# Tuning a minibinder along a strand of an S33 aminopeptidase domain protein

The target, a serine aminopeptidase S33 domain-containing protein from Chloroflexota: MASYVLHNPHLEGGDFFWEAGAVGVLLLHGFTATTSEVRLFAKRLHEKGFSVAGPLLAGHGTCPEDLNRVRWQDWVTSAETLHGQLTSRCKHVFVAGESMGGLVALYLAASHPEVRGVLLYAPAIDLTISRADKVKLYLGANFLPFAKREKMDASDKWQGYDPELPTRGIIQLLQFQSAVKNVLPKITQPIIIFQGGKDDTVSRQAGDIILNGVHSYFKEHHWMEGSSHPILLDDELDAVTELSLRFVEKVLDLK

The starting minibinder, 63 residues long: MPGTYREATPEERRRALRAFRRYFPDFGEDDDDDVDVYVNEDGYARIEHLATRTFIYIDLRRR

Structure prediction before any mutation:
Amino acid sequence: MASYVLHNPHLEGGDFFWEAGAVGVLLLHGFTATTSEVRLFAKRLHEKGFSVAGPLLAGHGTCPEDLNRVRWQDWVTSAETLHGQLTSRCKHVFVAGESMGGLVALYLAASHPEVRGVLLYAPAIDLTISRADKVKLYLGANFLPFAKREKMDASDKWQGYDPELPTRGIIQLLQFQSAVKNVLPKITQPIIIFQGGKDDTVSRQAGDIILNGVHSYFKEHHWMEGSSHPILLDDELDAVTELSLRFVEKVLDLK
Amino acid sequence: MPGTYREATPEERRRALRAFRRYFPDFGEDDDDDVDVYVNEDGYARIEHLATRTFIYIDLRRR
Repeated sequence: MASYVLHNPHLEGGDFFWEAGAVGVLLLHGFTATTSEVRLFAKRLHEKGFSVAGPLLAGHGTCPEDLNRVRWQDWVTSAETLHGQLTSRCKHVFVAGESMGGLVALYLAASHPEVRGVLLYAPAIDLTISRADKVKLYLGANFLPFAKREKMDASDKWQGYDPELPTRGIIQLLQFQSAVKNVLPKITQPIIIFQGGKDDTVSRQAGDIILNGVHSYFKEHHWMEGSSHPILLDDELDAVTELSLRFVEKVLDLK
Repeated sequence: MPGTYREATPEERRRALRAFRRYFPDFGEDDDDDVDVYVNEDGYARIEHLATRTFIYIDLRRR
């Protein structure tokens, strides 16, 4: 039962909370990953004086079967605890997420008007999975608990489940996409979105879906031409960090 | 085009760039030709900077 070995088991992947200044950022990792996915970016923010926190989301960081046992609401619940801790210690809190973590960030912002802004890195609101493959997934999930995964980009920098994808977990991700789309109009906070020019996992329309759905008074979208899907682990992280810091600064100056 | 974004009039462009410069104070009037400005029926301006593939959306109704 507990014999599964995570990809890159030596990387740090658990919950973290690194206290510093009065501006906090909650950092949310993606499907099948751990907090290792966001820790490089978190360190850069923390070095600039931000308080940063990242939860290990339900069903992650243990074994792939656990992702087949969760509902998308459990991912939101995992994030709510650290969100509460950040708001108790910080004057201003931003929520940030990569891939599925972007969906968690959007959902939190819709539920928490006090969130000052939303930062999204390759948000998984729409995937490149064909309709036929989605149908095959829905029809086959009860018989095939794991789908075959292709090689992950940035393999030496992330920790998580590899190579098998939990199929019931993927169905939860697709249901979460619908739930997030339904709450987009409730989001009025400023938002910044990064999409990789080389990303073949998240649909190129993902940014437009979010930008057209939210009622944010300020929205910012960047194509990172040299980046693949895991933007926060890719070669343009310096530029992504600078744009993210400037976004936070702009938001704090607006009121 | 159906109720989305259209090219800004000169007045709409001027208003949008004024709002844009509040968010981007290093952007001066000498940089105005670097961006295209569109507006929609919901009161948003979209400022497009093609060289960096950056798109900025500002609700012009909000003050």

The site centred on a target strand running from Phe218 to Trp223. The binder's third strand lay alongside it, with Arg53, Phe55, Tyr57 and Asp59 making backbone hydrogen bonds to target Trp223, His221, Lys219 and Tyr217, respectively. Binder Tyr23, Phe24, Ile56 and Ile58 gathered around target Phe218. Throughout, residues numbered above 200 are the target's, and the rest are the binder's.

All structures and binding changes here were computed, not measured.

## Step 1: Positions 55 and 56

Changing phenylalanine 55 to leucine and isoleucine 56 to aspartate made the predicted binding outlook strongly negative. Phe55 had rested on target Trp223, and Ile56 on Phe218 and Glu220, but the variant could not be placed reliably. Aspartate may have been costly because it brought negative charge to a hydrophobic ring and another acid. The starting design remained the running best.

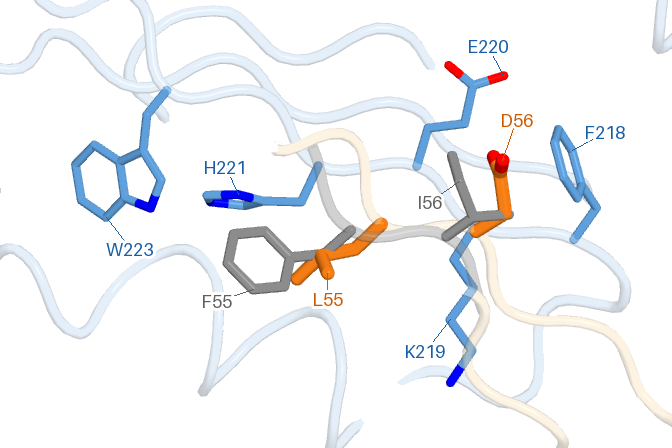
Phenylalanine 55 to leucine and isoleucine 56 to aspartate near target Phe218, Glu220 and Trp223, with old side chains gray, new ones orange and target residues blue. Throughout, dashed lines are the polar contacts of just the one model drawn; the description keeps to bonds found in a majority of the models.

## Step 2: Positions 44, 53 and 55

Tyrosine 44 to histidine, arginine 53 to alanine and phenylalanine 55 to asparagine were flagged as making little difference to predicted affinity. Position 44 lost its hydrogen bond to target Ser216, position 53 its salt bridge to Glu225, and position 55 its packing against Trp223.

The backbone pairing survived, however, and binder Pro2 gained contact with target Asn212. Removing a positive charge near target Arg204 may also have offset the losses. The substitutions were not kept.

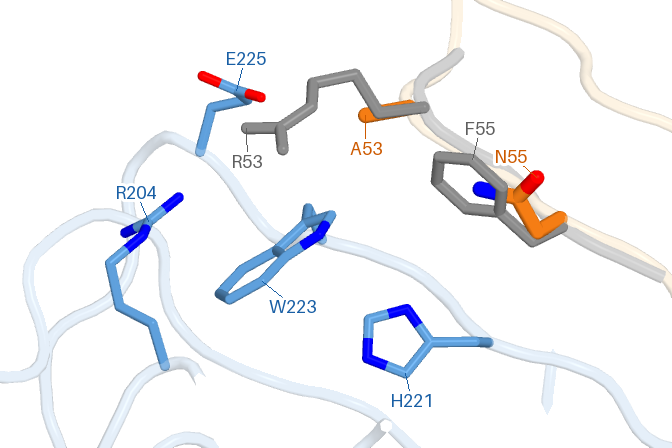
Arginine 53 to alanine and phenylalanine 55 to asparagine beside target Arg204, His221, Trp223 and Glu225.

## Step 3: Positions 24, 54 and 57

With phenylalanine 24 to tyrosine, threonine 54 to serine and tyrosine 57 to aspartate, the binder was predicted to grip far less tightly. Tyr24 traded packing on target Phe218 for a hydrogen bond to Glu220, and Asp57 lost contact with Leu211, while Ser54 still bonded to His222. Binder Phe55 gained packing, but Arg53 lost its backbone bond to Trp223. Poorer hydrophobic cover and a frayed strand pairing plausibly contributed, and the variant was dropped.

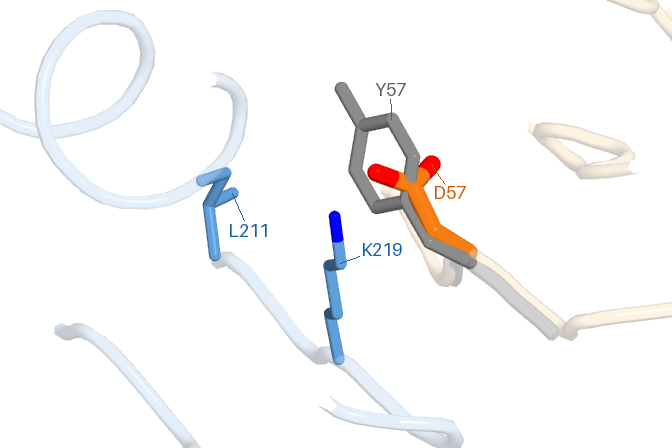
Tyrosine 57 to aspartate beside target Leu211 and Lys219.

## Step 4: Positions 24, 44 and 62

Per the model, phenylalanine 24 to methionine, tyrosine 44 to arginine and arginine 62 to lysine probably lowered affinity sharply. The original residues had touched target Phe218, Lys219 and Tyr217, respectively. Arginine might repel Lys219, but no dependable complex emerged to support that idea. The running best stood.

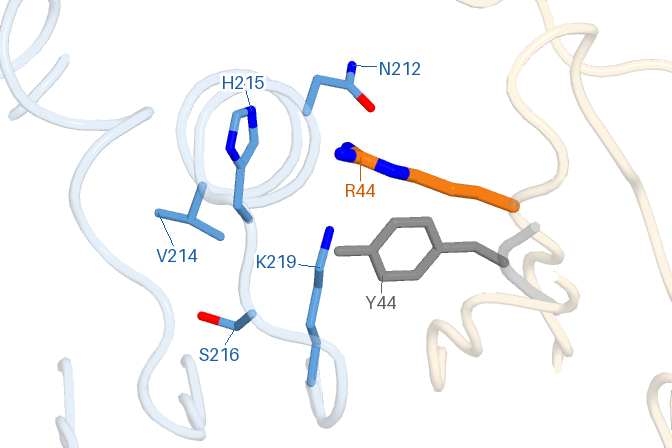
Tyrosine 44 to arginine near target His215, Ser216 and Lys219.

## Step 5: Positions 23, 44 and 58

For tyrosine 23 to alanine, tyrosine 44 to phenylalanine and isoleucine 58 to phenylalanine, the computed outlook was much worse. The binder's placement became uncertain. Alanine removed a helix side chain that had covered target Phe218 and Leu254, while Phe58 added bulk beside Phe218, so the fit there may have suffered. Phe44 also lacked a hydroxyl to offer Ser216. Nothing was carried forward.

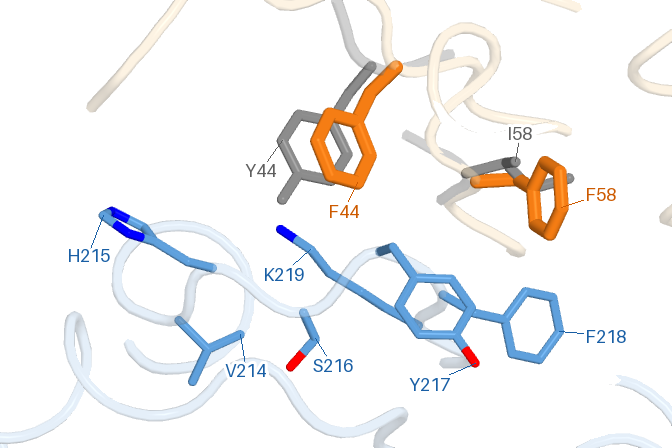
Tyrosine 44 and isoleucine 58, each changed to phenylalanine, near target Ser216, Phe218 and Lys219.

## Step 6: Positions 53, 58 and 62

Arginine 53 to histidine, isoleucine 58 to valine and arginine 62 to phenylalanine were flagged for a large loss of predicted affinity. These positions had supplied the salt bridge to target Glu225 and packing against Phe218 and Tyr217. With no trustworthy new structure, the contacts could not explain the drop. The starting design stayed.

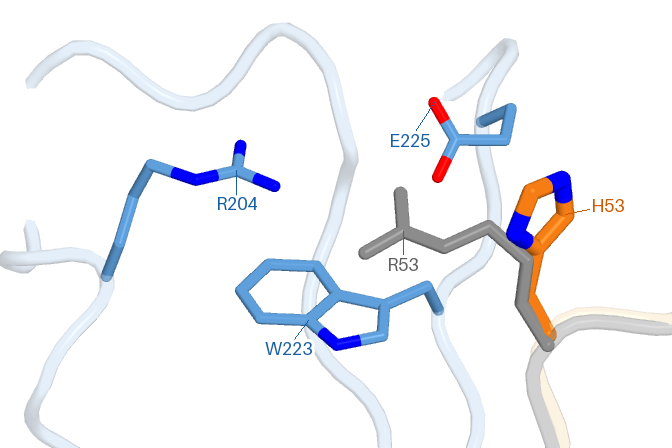
Arginine 53 to histidine beside target Arg204, Trp223 and Glu225.

## Step 7: Positions 52, 54 and 55

The form carrying threonine 52 to phenylalanine, threonine 54 to glycine and phenylalanine 55 to arginine gripped about as tightly in the model. Phe52, in a loop, found no lasting contact, Gly54 gave up the hydrogen bond to target His222, and binder Arg53 came away from Trp223. Arg55 perhaps compensated through a new salt bridge to target Asp208 and an extra hydrogen bond to His221. The running best was unchanged.

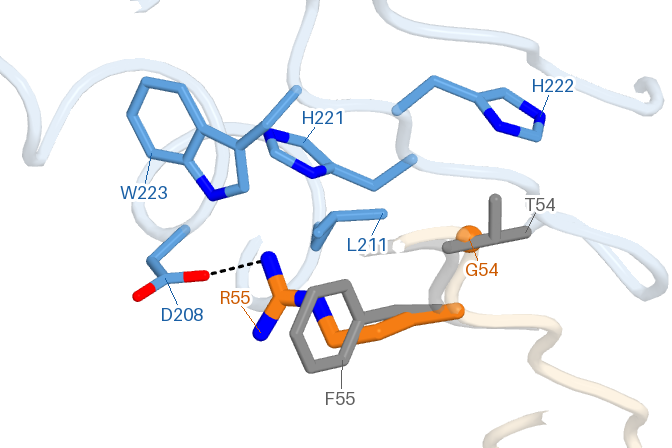
Phenylalanine 55 to arginine and threonine 54 to glycine near target Asp208, His221 and His222.

## Step 8: Positions 55, 56 and 57

According to the model, phenylalanine 55 to valine, isoleucine 56 to methionine and tyrosine 57 to phenylalanine probably weakened binding greatly. This central stretch of strand had packed against target Trp223, Phe218 and Leu211, and the variant had no reliable bound arrangement. Replacing strand-favoring isoleucine with flexible methionine was one possible cause. All three were discarded.

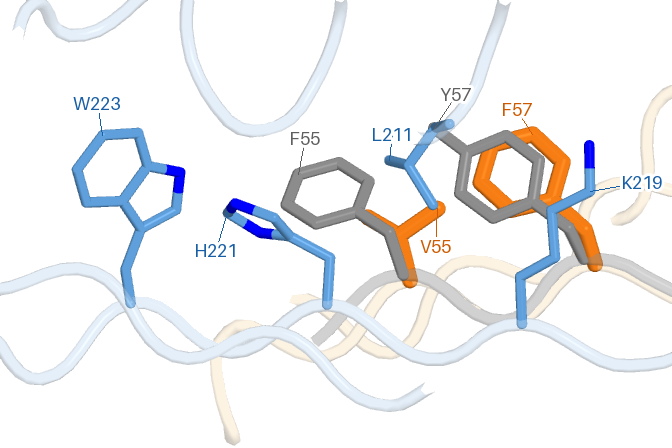
Tyrosine 57 to phenylalanine and phenylalanine 55 to valine near target Leu211, Lys219 and Trp223.

## Step 9: Positions 2 and 62

Proline 2 to leucine and arginine 62 to tyrosine gave a positive predicted binding outlook. Pro2 had made no consistent contact, whereas Leu2 packed against target Asn212 and formed a backbone hydrogen bond with it. Binder Met1 joined in against Asn212, and Tyr62 lay on target Tyr217 as arginine had.

Proline restricts the backbone and lacks an amide hydrogen, so replacing it may have let the N-terminus settle onto the target, though either substitution could have supplied the gain. The pair entered the running best.

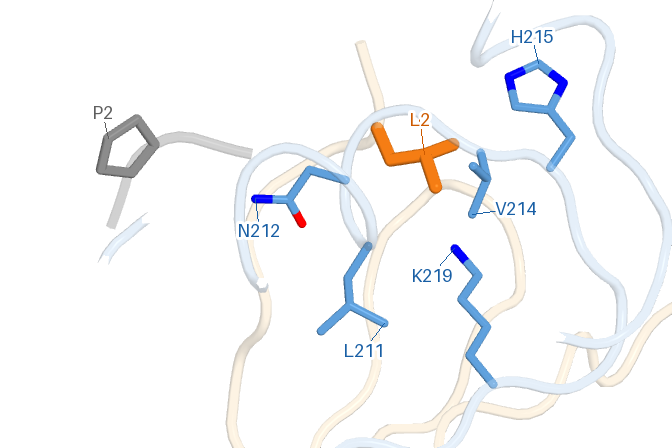
Proline 2 to leucine near target Asn212 and His215, with the old binder laid onto the new pose.

## Step 10: Positions 41, 55 and 58

Glutamate 41 to alanine, phenylalanine 55 to glutamine and isoleucine 58 to valine registered as roughly neutral for predicted affinity against the new running best. Loop position 41 had no stable target contact in either form. Gln55 lost the Trp223 packing but kept its backbone bond to His221, and Val58 still reached Phe218, which may explain the tolerance. None was adopted.

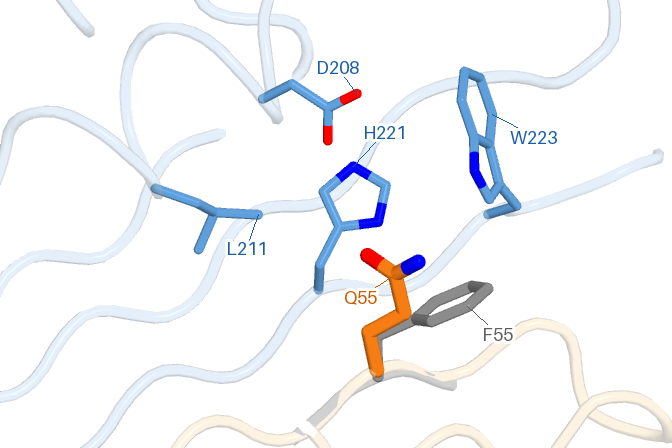
Phenylalanine 55 to glutamine near target Asp208, Leu211, His221 and Trp223.

## Step 11: Positions 57, 59 and 62

With tyrosine 57 to methionine, aspartate 59 to tyrosine and tyrosine 62 to isoleucine, the binder was expected to hold on much more weakly. Tyr57 had leaned on target Leu211 and Lys219, and the other two on Tyr217. Disturbing both patches may have loosened this end of the strand, although the new geometry was too uncertain to tell. The step 9 design stayed.

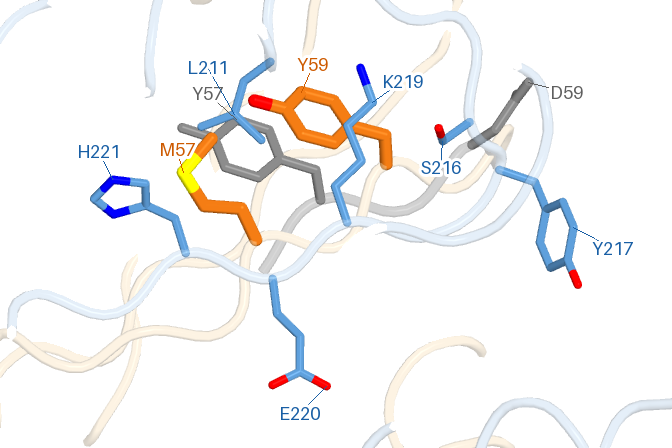
Tyrosine 57 to methionine and aspartate 59 to tyrosine near target Leu211, Tyr217 and Lys219, with the variant laid onto the earlier pose.

## Step 12: Positions 47 and 57

Per the model, isoleucine 47 to valine and tyrosine 57 to phenylalanine probably cut affinity steeply. The binder sat differently: Phe57 packed against target Phe218 and Glu220 instead of Leu211 and Lys219. Position 47, in the second strand, made no lasting target contact either way, so any effect may have come through the binder's own fold. Neither was kept.

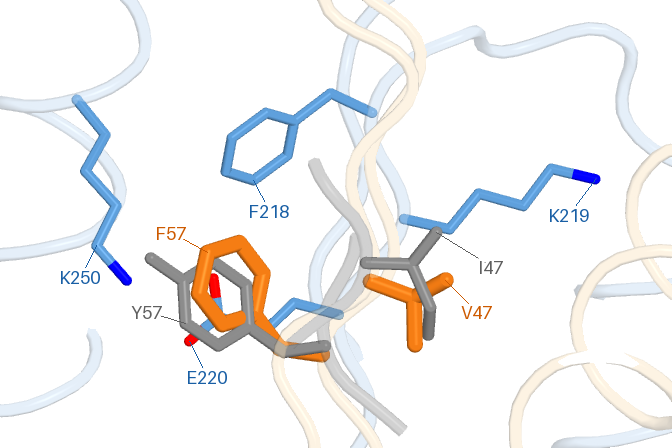
Tyrosine 57 to phenylalanine and isoleucine 47 to valine with target Phe218, Lys219 and Glu220, the old binder laid onto the new pose.

## Step 13: Positions 57 and 59

The modelled outlook for tyrosine 57 to leucine and aspartate 59 to valine was strongly negative. Both original residues had paired with the target backbone, at Lys219 and Tyr217, and the variant yielded no convincing complex. Leucine may have been a poor replacement for a flat ring against Leu211, but its effect could not be separated from valine's. The running best held.

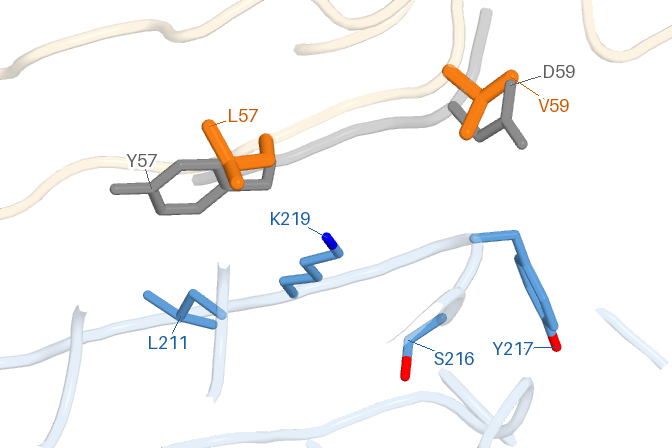
Tyrosine 57 to leucine and aspartate 59 to valine beside target Leu211, Tyr217 and Lys219.

## Step 14: Positions 5, 24 and 54

Tyrosine 5 to glutamine, phenylalanine 24 to leucine and threonine 54 to tyrosine were flagged for a large computed affinity loss. Tyr5 had only grazed target Asn212, while Phe24 had packed against Phe218 and Lys250, and Thr54 had bonded to His222. Less cover on Phe218 or crowding at His222 could have been responsible, but no reliable structure settled it. The set was dropped.

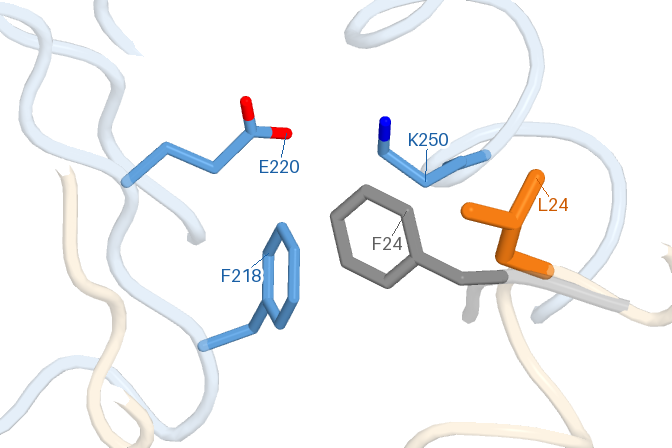
Phenylalanine 24 to leucine near target Phe218, Glu220 and Lys250, with the variant laid onto the earlier pose.

## Step 15: Positions 55, 57 and 60

With phenylalanine 55 to glutamine, tyrosine 57 to phenylalanine and leucine 60 to methionine, the binder was predicted to grip more tightly. Gln55 kept its backbone bond to target His221 while losing the Trp223 packing, Phe57 preserved the contacts with Leu211 and Lys219, and loop residue 60 still had no persistent target contact.

These contacts did not explain the gain. Phe57 had also appeared in two much poorer variants, and Gln55 in a neutral one, so the credit went to the combination, which became the running best.

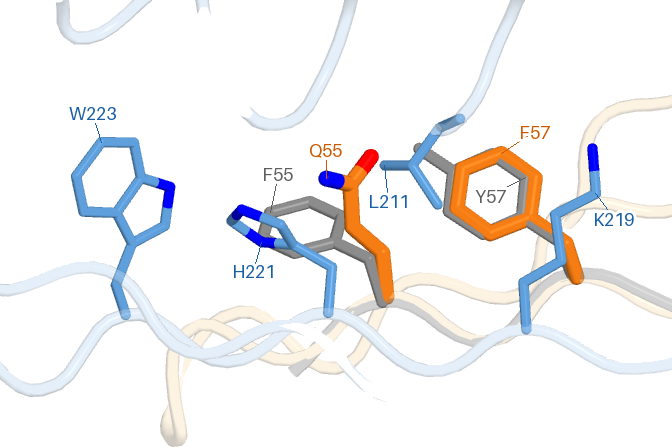
Tyrosine 57 to phenylalanine and phenylalanine 55 to glutamine beside target Leu211, Lys219, His221 and Trp223.

## What the predictions favored

The best design combined steps 9 and 15 and was predicted to bind far better than the start: MLGTYREATPEERRRALRAFRRYFPDFGEDDDDDVDVYVNEDGYARIEHLATRTQIFIDMRYR

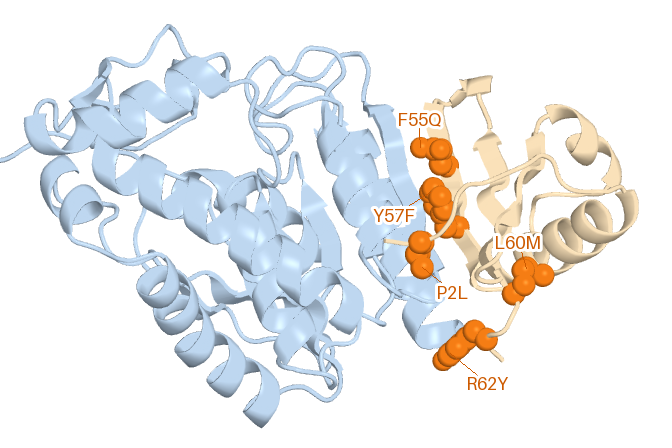
The final complex, with the target pale blue, the binder pale orange and side chains that differ from the start as orange spheres.

The predictions favored a binder strand paired with target Tyr217 through Trp223, using the backbone at positions 53, 55, 57 and 59. Around target Phe218 they favored hydrophobic cover: aromatic rings at 23 and 24, isoleucine at 56, and isoleucine or possibly valine at 58. Position 57 did best as an aromatic ring against Leu211 and Lys219. Leucine at 2 and tyrosine at 62, introduced together, suited target Asn212 and Tyr217.

Position 55 was more permissive, with asparagine, arginine and glutamine all appearing without a predicted penalty. The polar side-chain bonds at 44, 53 and 54 could also be lost in some combinations.

The changes to avoid were removing the ring at 23 or 57, replacing Phe24, Ile56 or Asp59, and putting an acid against the hydrophobic patches. Each came only in much poorer variants, though always alongside other substitutions, so these cautions remain inferences.